# Side-chain changes in a minibinder against an Actinomycetes phosphatase

The surface that the binder covers on this Actinomycetes phosphatase is built from helices and the loops beside them. It presents a nonpolar patch of leucines and alanines, bordered by histidines and other polar residues.

Target sequence: MISPTAPQILAETDAILFDFNGTLSNDEDLLQSCYAQALLELNYPALGVTEYEALLGRSEPDIAETLIRARSDKDIKAQTTLLIDAVARQYQTACQQVPRVSTATVFMIKELAKTHKLGIVTGTLRRLIEPVLSDLGIAEYFHTVITIEDVHKGKPAPEGFLLGAAHLHISPSKIMVFEDSAAGVAAAHAAGMKVIAVGPAAGLSEFLEKIEDFPHIAV

Starting binder sequence: MRYRWVLDVRKEAASEEEIDDVEDELRERLPDAEVEREPLDEDSDVARFLIDYDEDADPKEIALALARVQESYPNTEGPKLDFYDDD

Computed backbone of the complex, before any changes:
Amino acid sequence: MISPTAPQILAETDAILFDFNGTLSNDEDLLQSCYAQALLELNYPALGVTEYEALLGRSEPDIAETLIRARSDKDIKAQTTLLIDAVARQYQTACQQVPRVSTATVFMIKELAKTHKLGIVTGTLRRLIEPVLSDLGIAEYFHTVITIEDVHKGKPAPEGFLLGAAHLHISPSKIMVFEDSAAGVAAAHAAGMKVIAVGPAAGLSEFLEKIEDFPHIAV
Amino acid sequence: MRYRWVLDVRKEAASEEEIDDVEDELRERLPDAEVEREPLDEDSDVARFLIDYDEDADPKEIALALARVQESYPNTEGPKLDFYDDD
Repeated sequence: MISPTAPQILAETDAILFDFNGTLSNDEDLLQSCYAQALLELNYPALGVTEYEALLGRSEPDIAETLIRARSDKDIKAQTTLLIDAVARQYQTACQQVPRVSTATVFMIKELAKTHKLGIVTGTLRRLIEPVLSDLGIAEYFHTVITIEDVHKGKPAPEGFLLGAAHLHISPSKIMVFEDSAAGVAAAHAAGMKVIAVGPAAGLSEFLEKIEDFPHIAV
Repeated sequence: MRYRWVLDVRKEAASEEEIDDVEDELRERLPDAEVEREPLDEDSDVARFLIDYDEDADPKEIALALARVQESYPNTEGPKLDFYDDD
């Protein structure tokens, strides 16, 4: 089913800001596996059955520190850094073997870039996202990539999205956001932007999955 | 078209002294910006601060400064971006 609202919103926007993990990249299970393996490499107790799920939506530094604090009372900063290092290596290796940004998504990015300025606003680390964008040859389509290192407060604070707007030099009212999390939706709304929720909870994931006929696919 | 950053303080949540303190901290953290309290009428619910700077300024430094002010003054709202014409 095609929603008339999505084509009208897209036509009325000048820029698109994307969330990365869970939106452009289907990598939640991969990240969980990376954390599980990295904890074992550092000789820490395994992830609990629901432990990672309870941390979904937090920034990567926050997740890593939380997992270390649950397992150690010494050298928290140093051990958090080691955990992040291990996760980053495993994430990069896995994404090179099996890309988590689909070819359909890559095509959509290239098509949208013809008519819109594109950017990314993510709670992940620059060293996780940049190699993925480079390896897929899509880094050049994004005018800005705002990572957790660029902000003082992560989602649901609007800071990252406002930075994205400032870098694009486009009013928030002319920006559409694609997000898969409640915190991200709240951040985008607080920034004064239009939001399309994606993924299983949105019921509108067909927009991202039906890009063969973009821009004719309505959401 | 130009843009400015906007930070509001709800008057019900702050004394005039506290609003003055917010203004002072904005000027201290953003010495190269023009900070102005918008002359809203007496019935306005907010004291509004407009932060203007050269288009060459790094928006990340401005956003960080505003976030630091908001940590010190949790009764602030925003920030927002306001795009306007040069009149």

Every structure and every effect on binding described here is inferred by computation, and none has been observed in an experiment. The binder has 87 residues, so higher numbers always denote the target.

At the start, binder helix 2 runs from P59 near the target's H167 to E71 near H152, while strands 1 and 4 cover the stretch from L162 to P172. Each trial makes its substitutions in the best design so far, called the parent, and is compared with it.

## 1. W5->R + F83->S

With W5->R + F83->S, predicted binding is weaker. In the parent, W5 on strand 1 rests against the target's L162, and F83 on strand 4 covers H169, I170, S171 and P172. The variant has no reliable placement on the target. Exchanging aromatic rings for a charged chain and a small hydroxyl probably removes useful packing, though the effects cannot be separated. The parent stays.

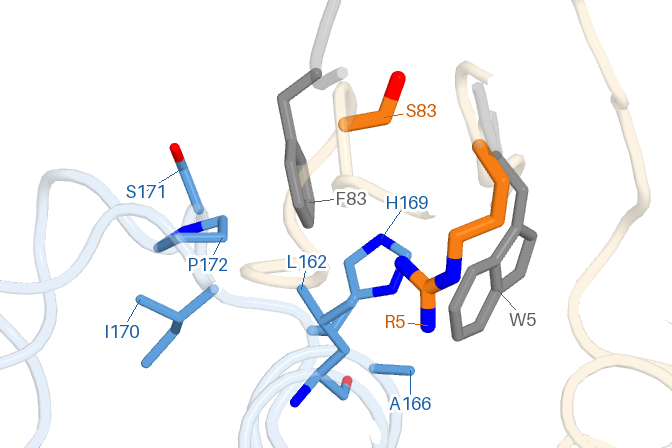
W5->R + F83->S laid onto the parent's pose near target L162 and H169 to P172, with old side chains gray, new ones orange and target residues blue. Dashes in these pictures mark polar contacts in a single prediction; the text goes by what most predictions agree on, which may be fewer bonds.

## 2. Y3->L + E71->Q

Y3->L + E71->Q also weakens predicted binding. Y3, on strand 1, lies against A166 and H169, and E71, on helix 2, hydrogen-bonds to H152. Leucine lacks a flat ring to lay against histidine, while glutamine keeps hydrogen-bonding ability but drops the charge. Either could matter, as no dependable complex emerges, and neither is kept.

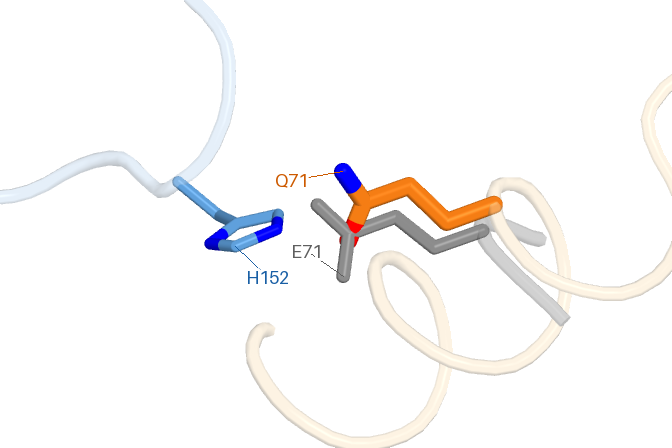
E71->Q beside target H152, superimposed on the parent's pose.

## 3. Y3->L + L81->K

Predicted binding falls with Y3->L + L81->K. The parent's L81, on strand 4, sits among the nonpolar L162, A165, A166 and P172, where a lysine charge would probably be costly to bury. The variant's position is uncertain, however, and the loss of the Y3 ring may contribute again. The parent is retained.

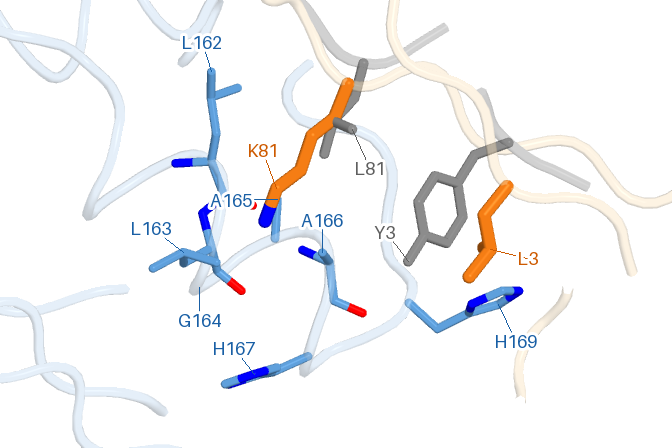
Y3->L + L81->K on the parent's pose, with target L162 to H167 and H169.

## 4. V6->I + P59->L

The pair V6->I + P59->L gives weaker predicted binding and is discarded. V6, on strand 1, has no steady target contact, whereas P59 of helix 2 meets L163, A166 and H167. Both replacements are larger and remain nonpolar. The model cannot settle on a docking arrangement, and the old contacts do not reveal why.

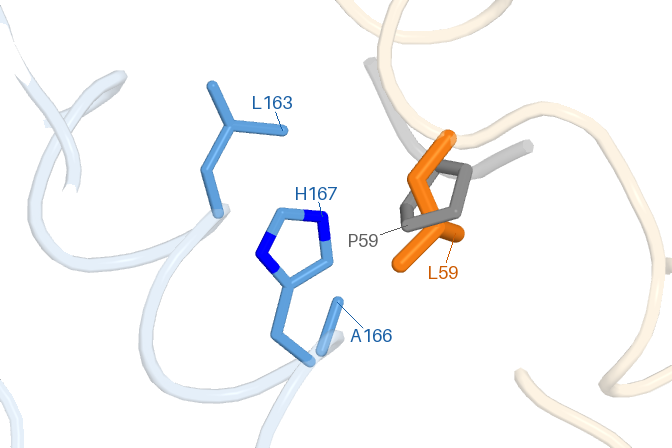
P59->L overlaid on the parent's pose near target L163, A166 and H167.

## 5. P59->R + K60->Y

For P59->R + K60->Y, binding is predicted to be weaker. K60, on helix 2, lies along L163 and forms a salt bridge with D150, which tyrosine cannot reproduce. Arginine meanwhile brings a charge to the largely nonpolar site of P59. Both are plausible costs, although the variant yields no trustworthy pose in which to examine them. The parent stands.

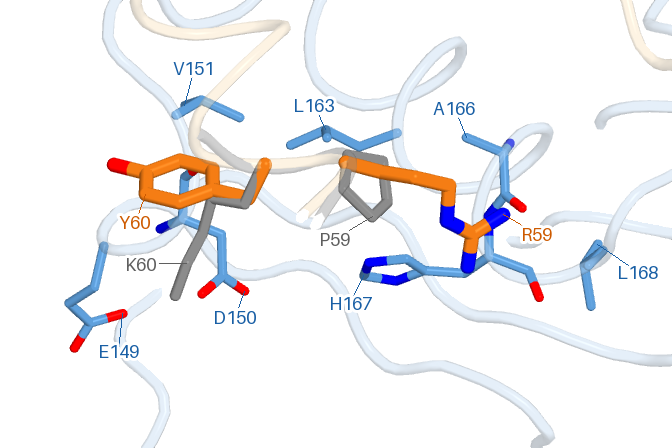
P59->R + K60->Y placed on the parent's pose, with target residues including D150, L163, A166 and H167.

## 6. D45->E + A63->V

D45->E + A63->V strengthens predicted binding. On helix 2, A63 touches only L163, whereas V63 also reaches E159. Elsewhere, Y3 gains hydrogen bonds to H169 and the backbone of A166, while L81 loses contact with L162 and F83 with P172.

Loop position 45 makes no steady contact as either acid. Fuller packing by valine's extra methyl groups is therefore the likelier explanation, although it is not tested alone. This variant becomes the parent.

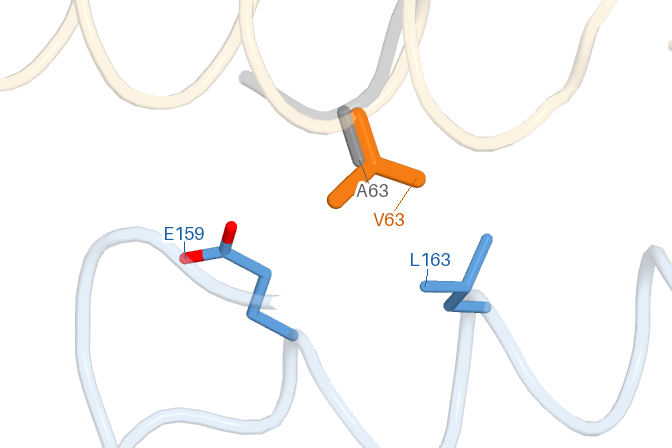
A63->V with target E159 and L163.

## 7. L64->K + P79->E

Against the new parent, L64->K + P79->E has weaker predicted binding. L64 on helix 2 leans on H152, and P79, in the loop before strand 4, leans on L162. Each nonpolar contact is handed to a charged residue, and removing proline may also loosen the loop. No convincing complex is modelled, and the pair is dropped.

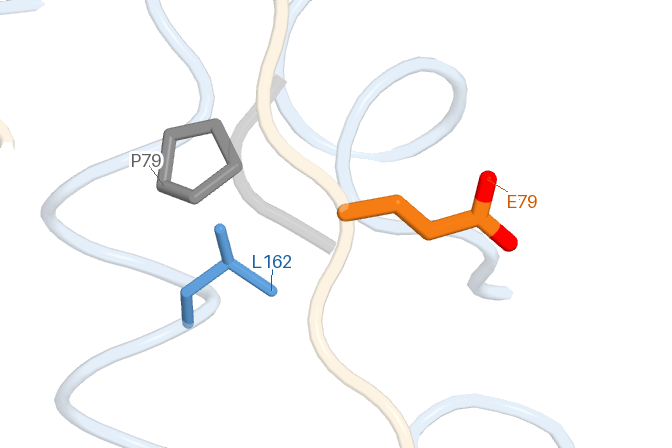
P79->E beside target L162, laid onto the parent's pose.

## 8. A67->Y + G78->M

Predicted binding is much weaker with A67->Y + G78->M. A67, on helix 2, sits against H152, and loop residue G78 has no steady contact. Tyrosine may be too large for the space alanine occupies, or methionine may disturb the loop. The uncertain placement leaves both possibilities open, and the parent is unchanged.

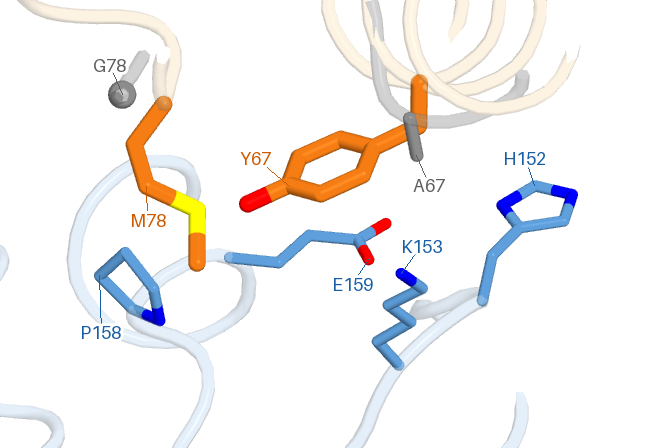
A67->Y + G78->M with target H152, K153, P158 and E159.

## 9. Y3->F + V63->E

Y3->F + V63->E sharply weakens predicted binding. Phenylalanine keeps the ring of Y3 but lacks the hydroxyl available for hydrogen bonding near A166 and H169. Glutamate replaces a valine that lies against L163 and E159, putting an acid beside another acid. Repulsion and lost hydrogen bonding could each explain the lack of a reliable pose. Neither substitution is carried forward.

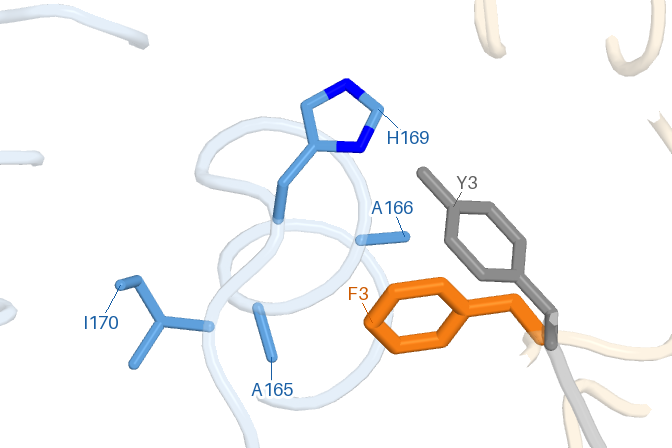
Y3->F near target A165, A166, H169 and I170.

## 10. W5->Y + K60->E

A large drop in predicted binding follows W5->Y + K60->E. W5 now covers L162 and A166, and tyrosine offers them a smaller ring. Glutamate at 60 reverses the charge facing D150, so attraction probably turns to repulsion. This agrees with trial 5, although both trials carry a second substitution and neither gives a secure pose. The parent remains.

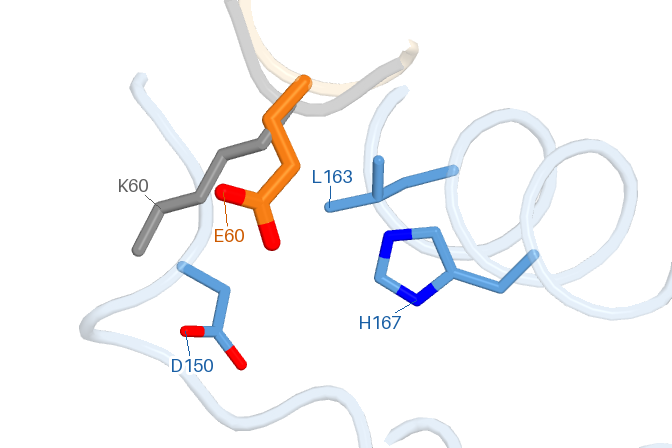
K60->E with target D150, L163 and H167.

## 11. E55->Q + F83->H

With E55->Q + F83->H, predicted binding is far weaker. Loop residue E55 only grazes H169, while F83 lies across H169, I170 and S171. The variant cannot be placed with confidence. Histidine, like serine in trial 1, is smaller and more polar than phenylalanine, which suggests that a hydrophobic ring suits this site in the current pose. The pair is set aside.

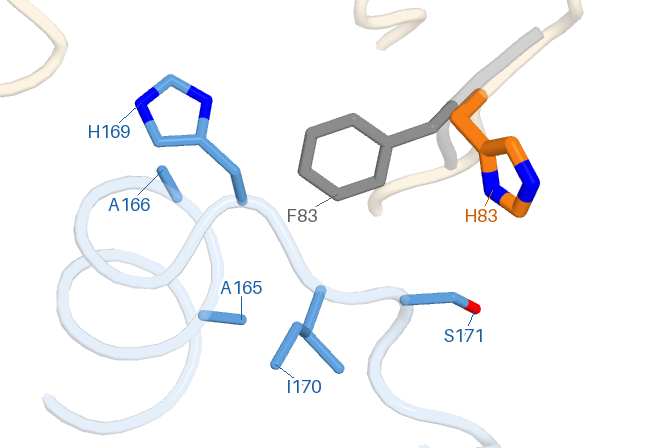
F83->H on the parent's pose, near target A165, A166 and H169 to S171.

## 12. P59->R + E71->F

P59->R + E71->F leaves predicted binding much weaker. Arginine again puts a charge beside L163, A166 and H167, and phenylalanine cannot make the hydrogen bond that E71 forms with H152. With no well-defined complex, the cost cannot be divided between them. The parent is kept.

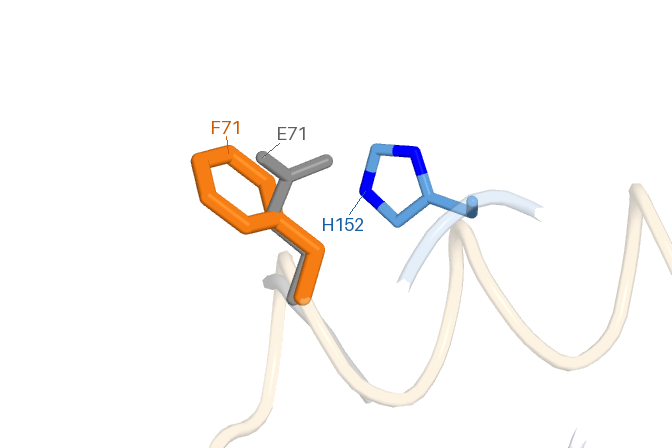
E71->F beside target H152, superimposed on the parent's pose.

## 13. P59->L + G78->P

Predicted binding is much stronger with P59->L + G78->P, and the binder shifts on the target. L59 keeps proline's contacts with A166 and H167 but leaves L163. P78 reaches G192, where glycine had no steady partner. W5 gains P172, V63 gains L162, and Q70 on helix 2 hydrogen-bonds to the backbone of A190. Y3 gives up its hydrogen bonds, and A67 leaves H152.

Proline may stiffen the loop while adding nonpolar surface. Because P59->L also appears in the weaker variant of trial 4, its value seems to depend on context: here it accompanies P78, V63 and E45, without I6. The gain belongs to the pair, and this design becomes the parent.

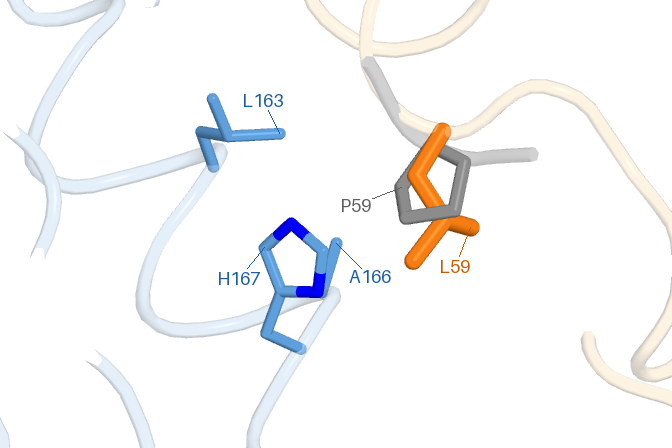
P59->L with target L163, A166 and H167.

## 14. Y3->N + V63->M

Y3->N + V63->M makes predicted binding far weaker. Y3 still rests on H169, and V63 is now nestled among E159, L162 and L163. Asparagine removes the ring, and methionine's longer chain may overfill a site suited to compact valine. No credible pose is available to check either idea, and the parent stays.

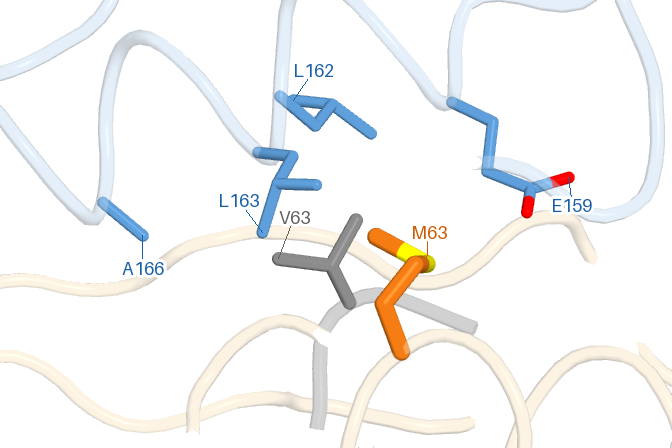
V63->M among target E159, L162, L163 and A166.

## 15. M1->R + K80->E

The combination M1->R + K80->E gives stronger predicted binding. On strand 4, K80 only brushes S171, whereas E80 hydrogen-bonds to S171 and S173. A carboxylate is a good acceptor for such a serine-bearing loop. Position 1, at the terminus, has no steady contact before or after, so glutamate is the more probable source of the gain, though it is not isolated. Both substitutions pass into the new parent.

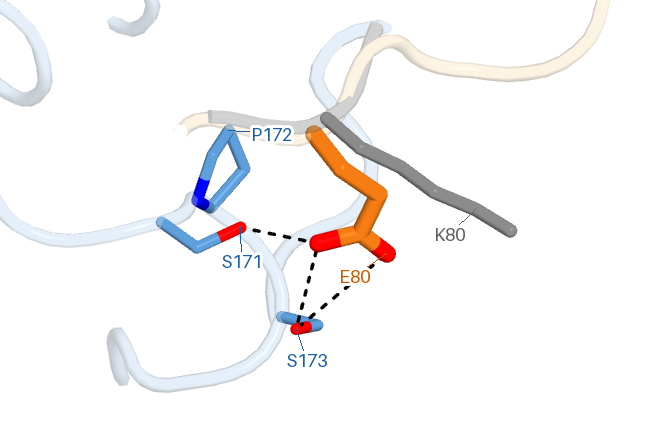
K80->E with target S171, P172 and S173.

## 16. E12->D + A67->V

Predicted binding is essentially unchanged by E12->D + A67->V. Loop position 12 has no steady contact with either acid. A67 now lies against E159, and valine keeps that contact without finding another. The site appears to tolerate a little more bulk without rewarding it, so the parent is retained.

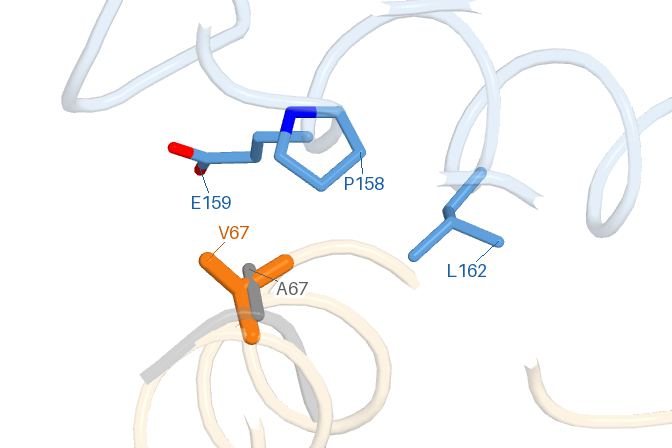
A67->V near target P158, E159 and L162.

## 17. P79->R + E80->K

P79->R + E80->K greatly weakens predicted binding. P79 rests on L162, but arginine leaves it and merely skims P172. Lysine at 80 lies against H169 instead of hydrogen-bonding to S171 and S173. P78 also loses G192, and L81 loses both its packing and its backbone hydrogen bond with S171.

The loop and strand thus appear to loosen together. The result is consistent with trials 7 and 15, though it cannot apportion the loss. The variant is not adopted.

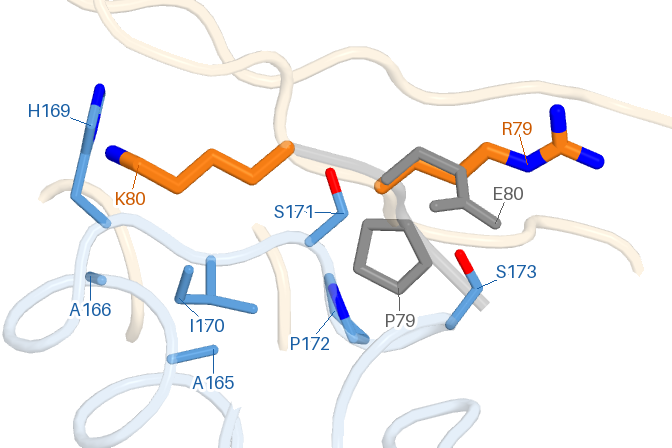
P79->R + E80->K near target A165, A166 and H169 to S173.

## The final design and the target's preferences

The best design is that of trial 15, which carries M1->R + D45->E + P59->L + A63->V + G78->P + K80->E. Its predicted binding is much stronger than that of the start, and its interface is modelled with confidence.

Final binder sequence: RRYRWVLDVRKEAASEEEIDDVEDELRERLPDAEVEREPLDEDSEVARFLIDYDEDADLKEIVLALARVQESYPNTEPPELDFYDDD

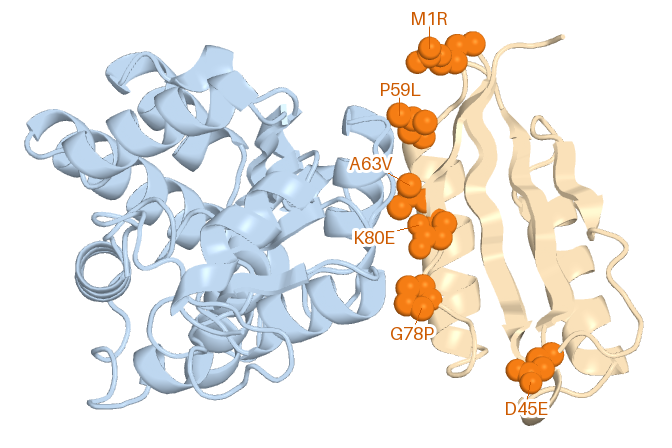
The final complex, with the target pale blue, the binder pale orange and side chains that differ from the start as orange spheres.

Since substitutions come in pairs, preferences at single positions remain inferences. At the centre, the predictions favor nonpolar side chains of fitting size: W5 over L162, A166 and P172, L59 against A166 and H167, compact V63 against E159, L162 and L163, and P79 on L162. Around these, Y3 and L81 cover H169, L64 meets H152, P78 meets G192, and a small residue at 67 faces E159.

At the rim, the predictions favor matched polar partners. K60 forms a salt bridge with D150, and E71 now forms one with K153. Q70 hydrogen-bonds to the backbone of A190, E80 to S171 and S173, and the L81 backbone to S171.

The predictions argue against charges at the packing positions 5, 59, 63, 64, 79 and 81, against long or bulky side chains at 63 and 67, and against replacing Y3 or giving up the charges at 60, 71 and 80. This target appears to want close nonpolar packing over its leucine and alanine patch, with complementary charges and hydrogen bonds around the edge.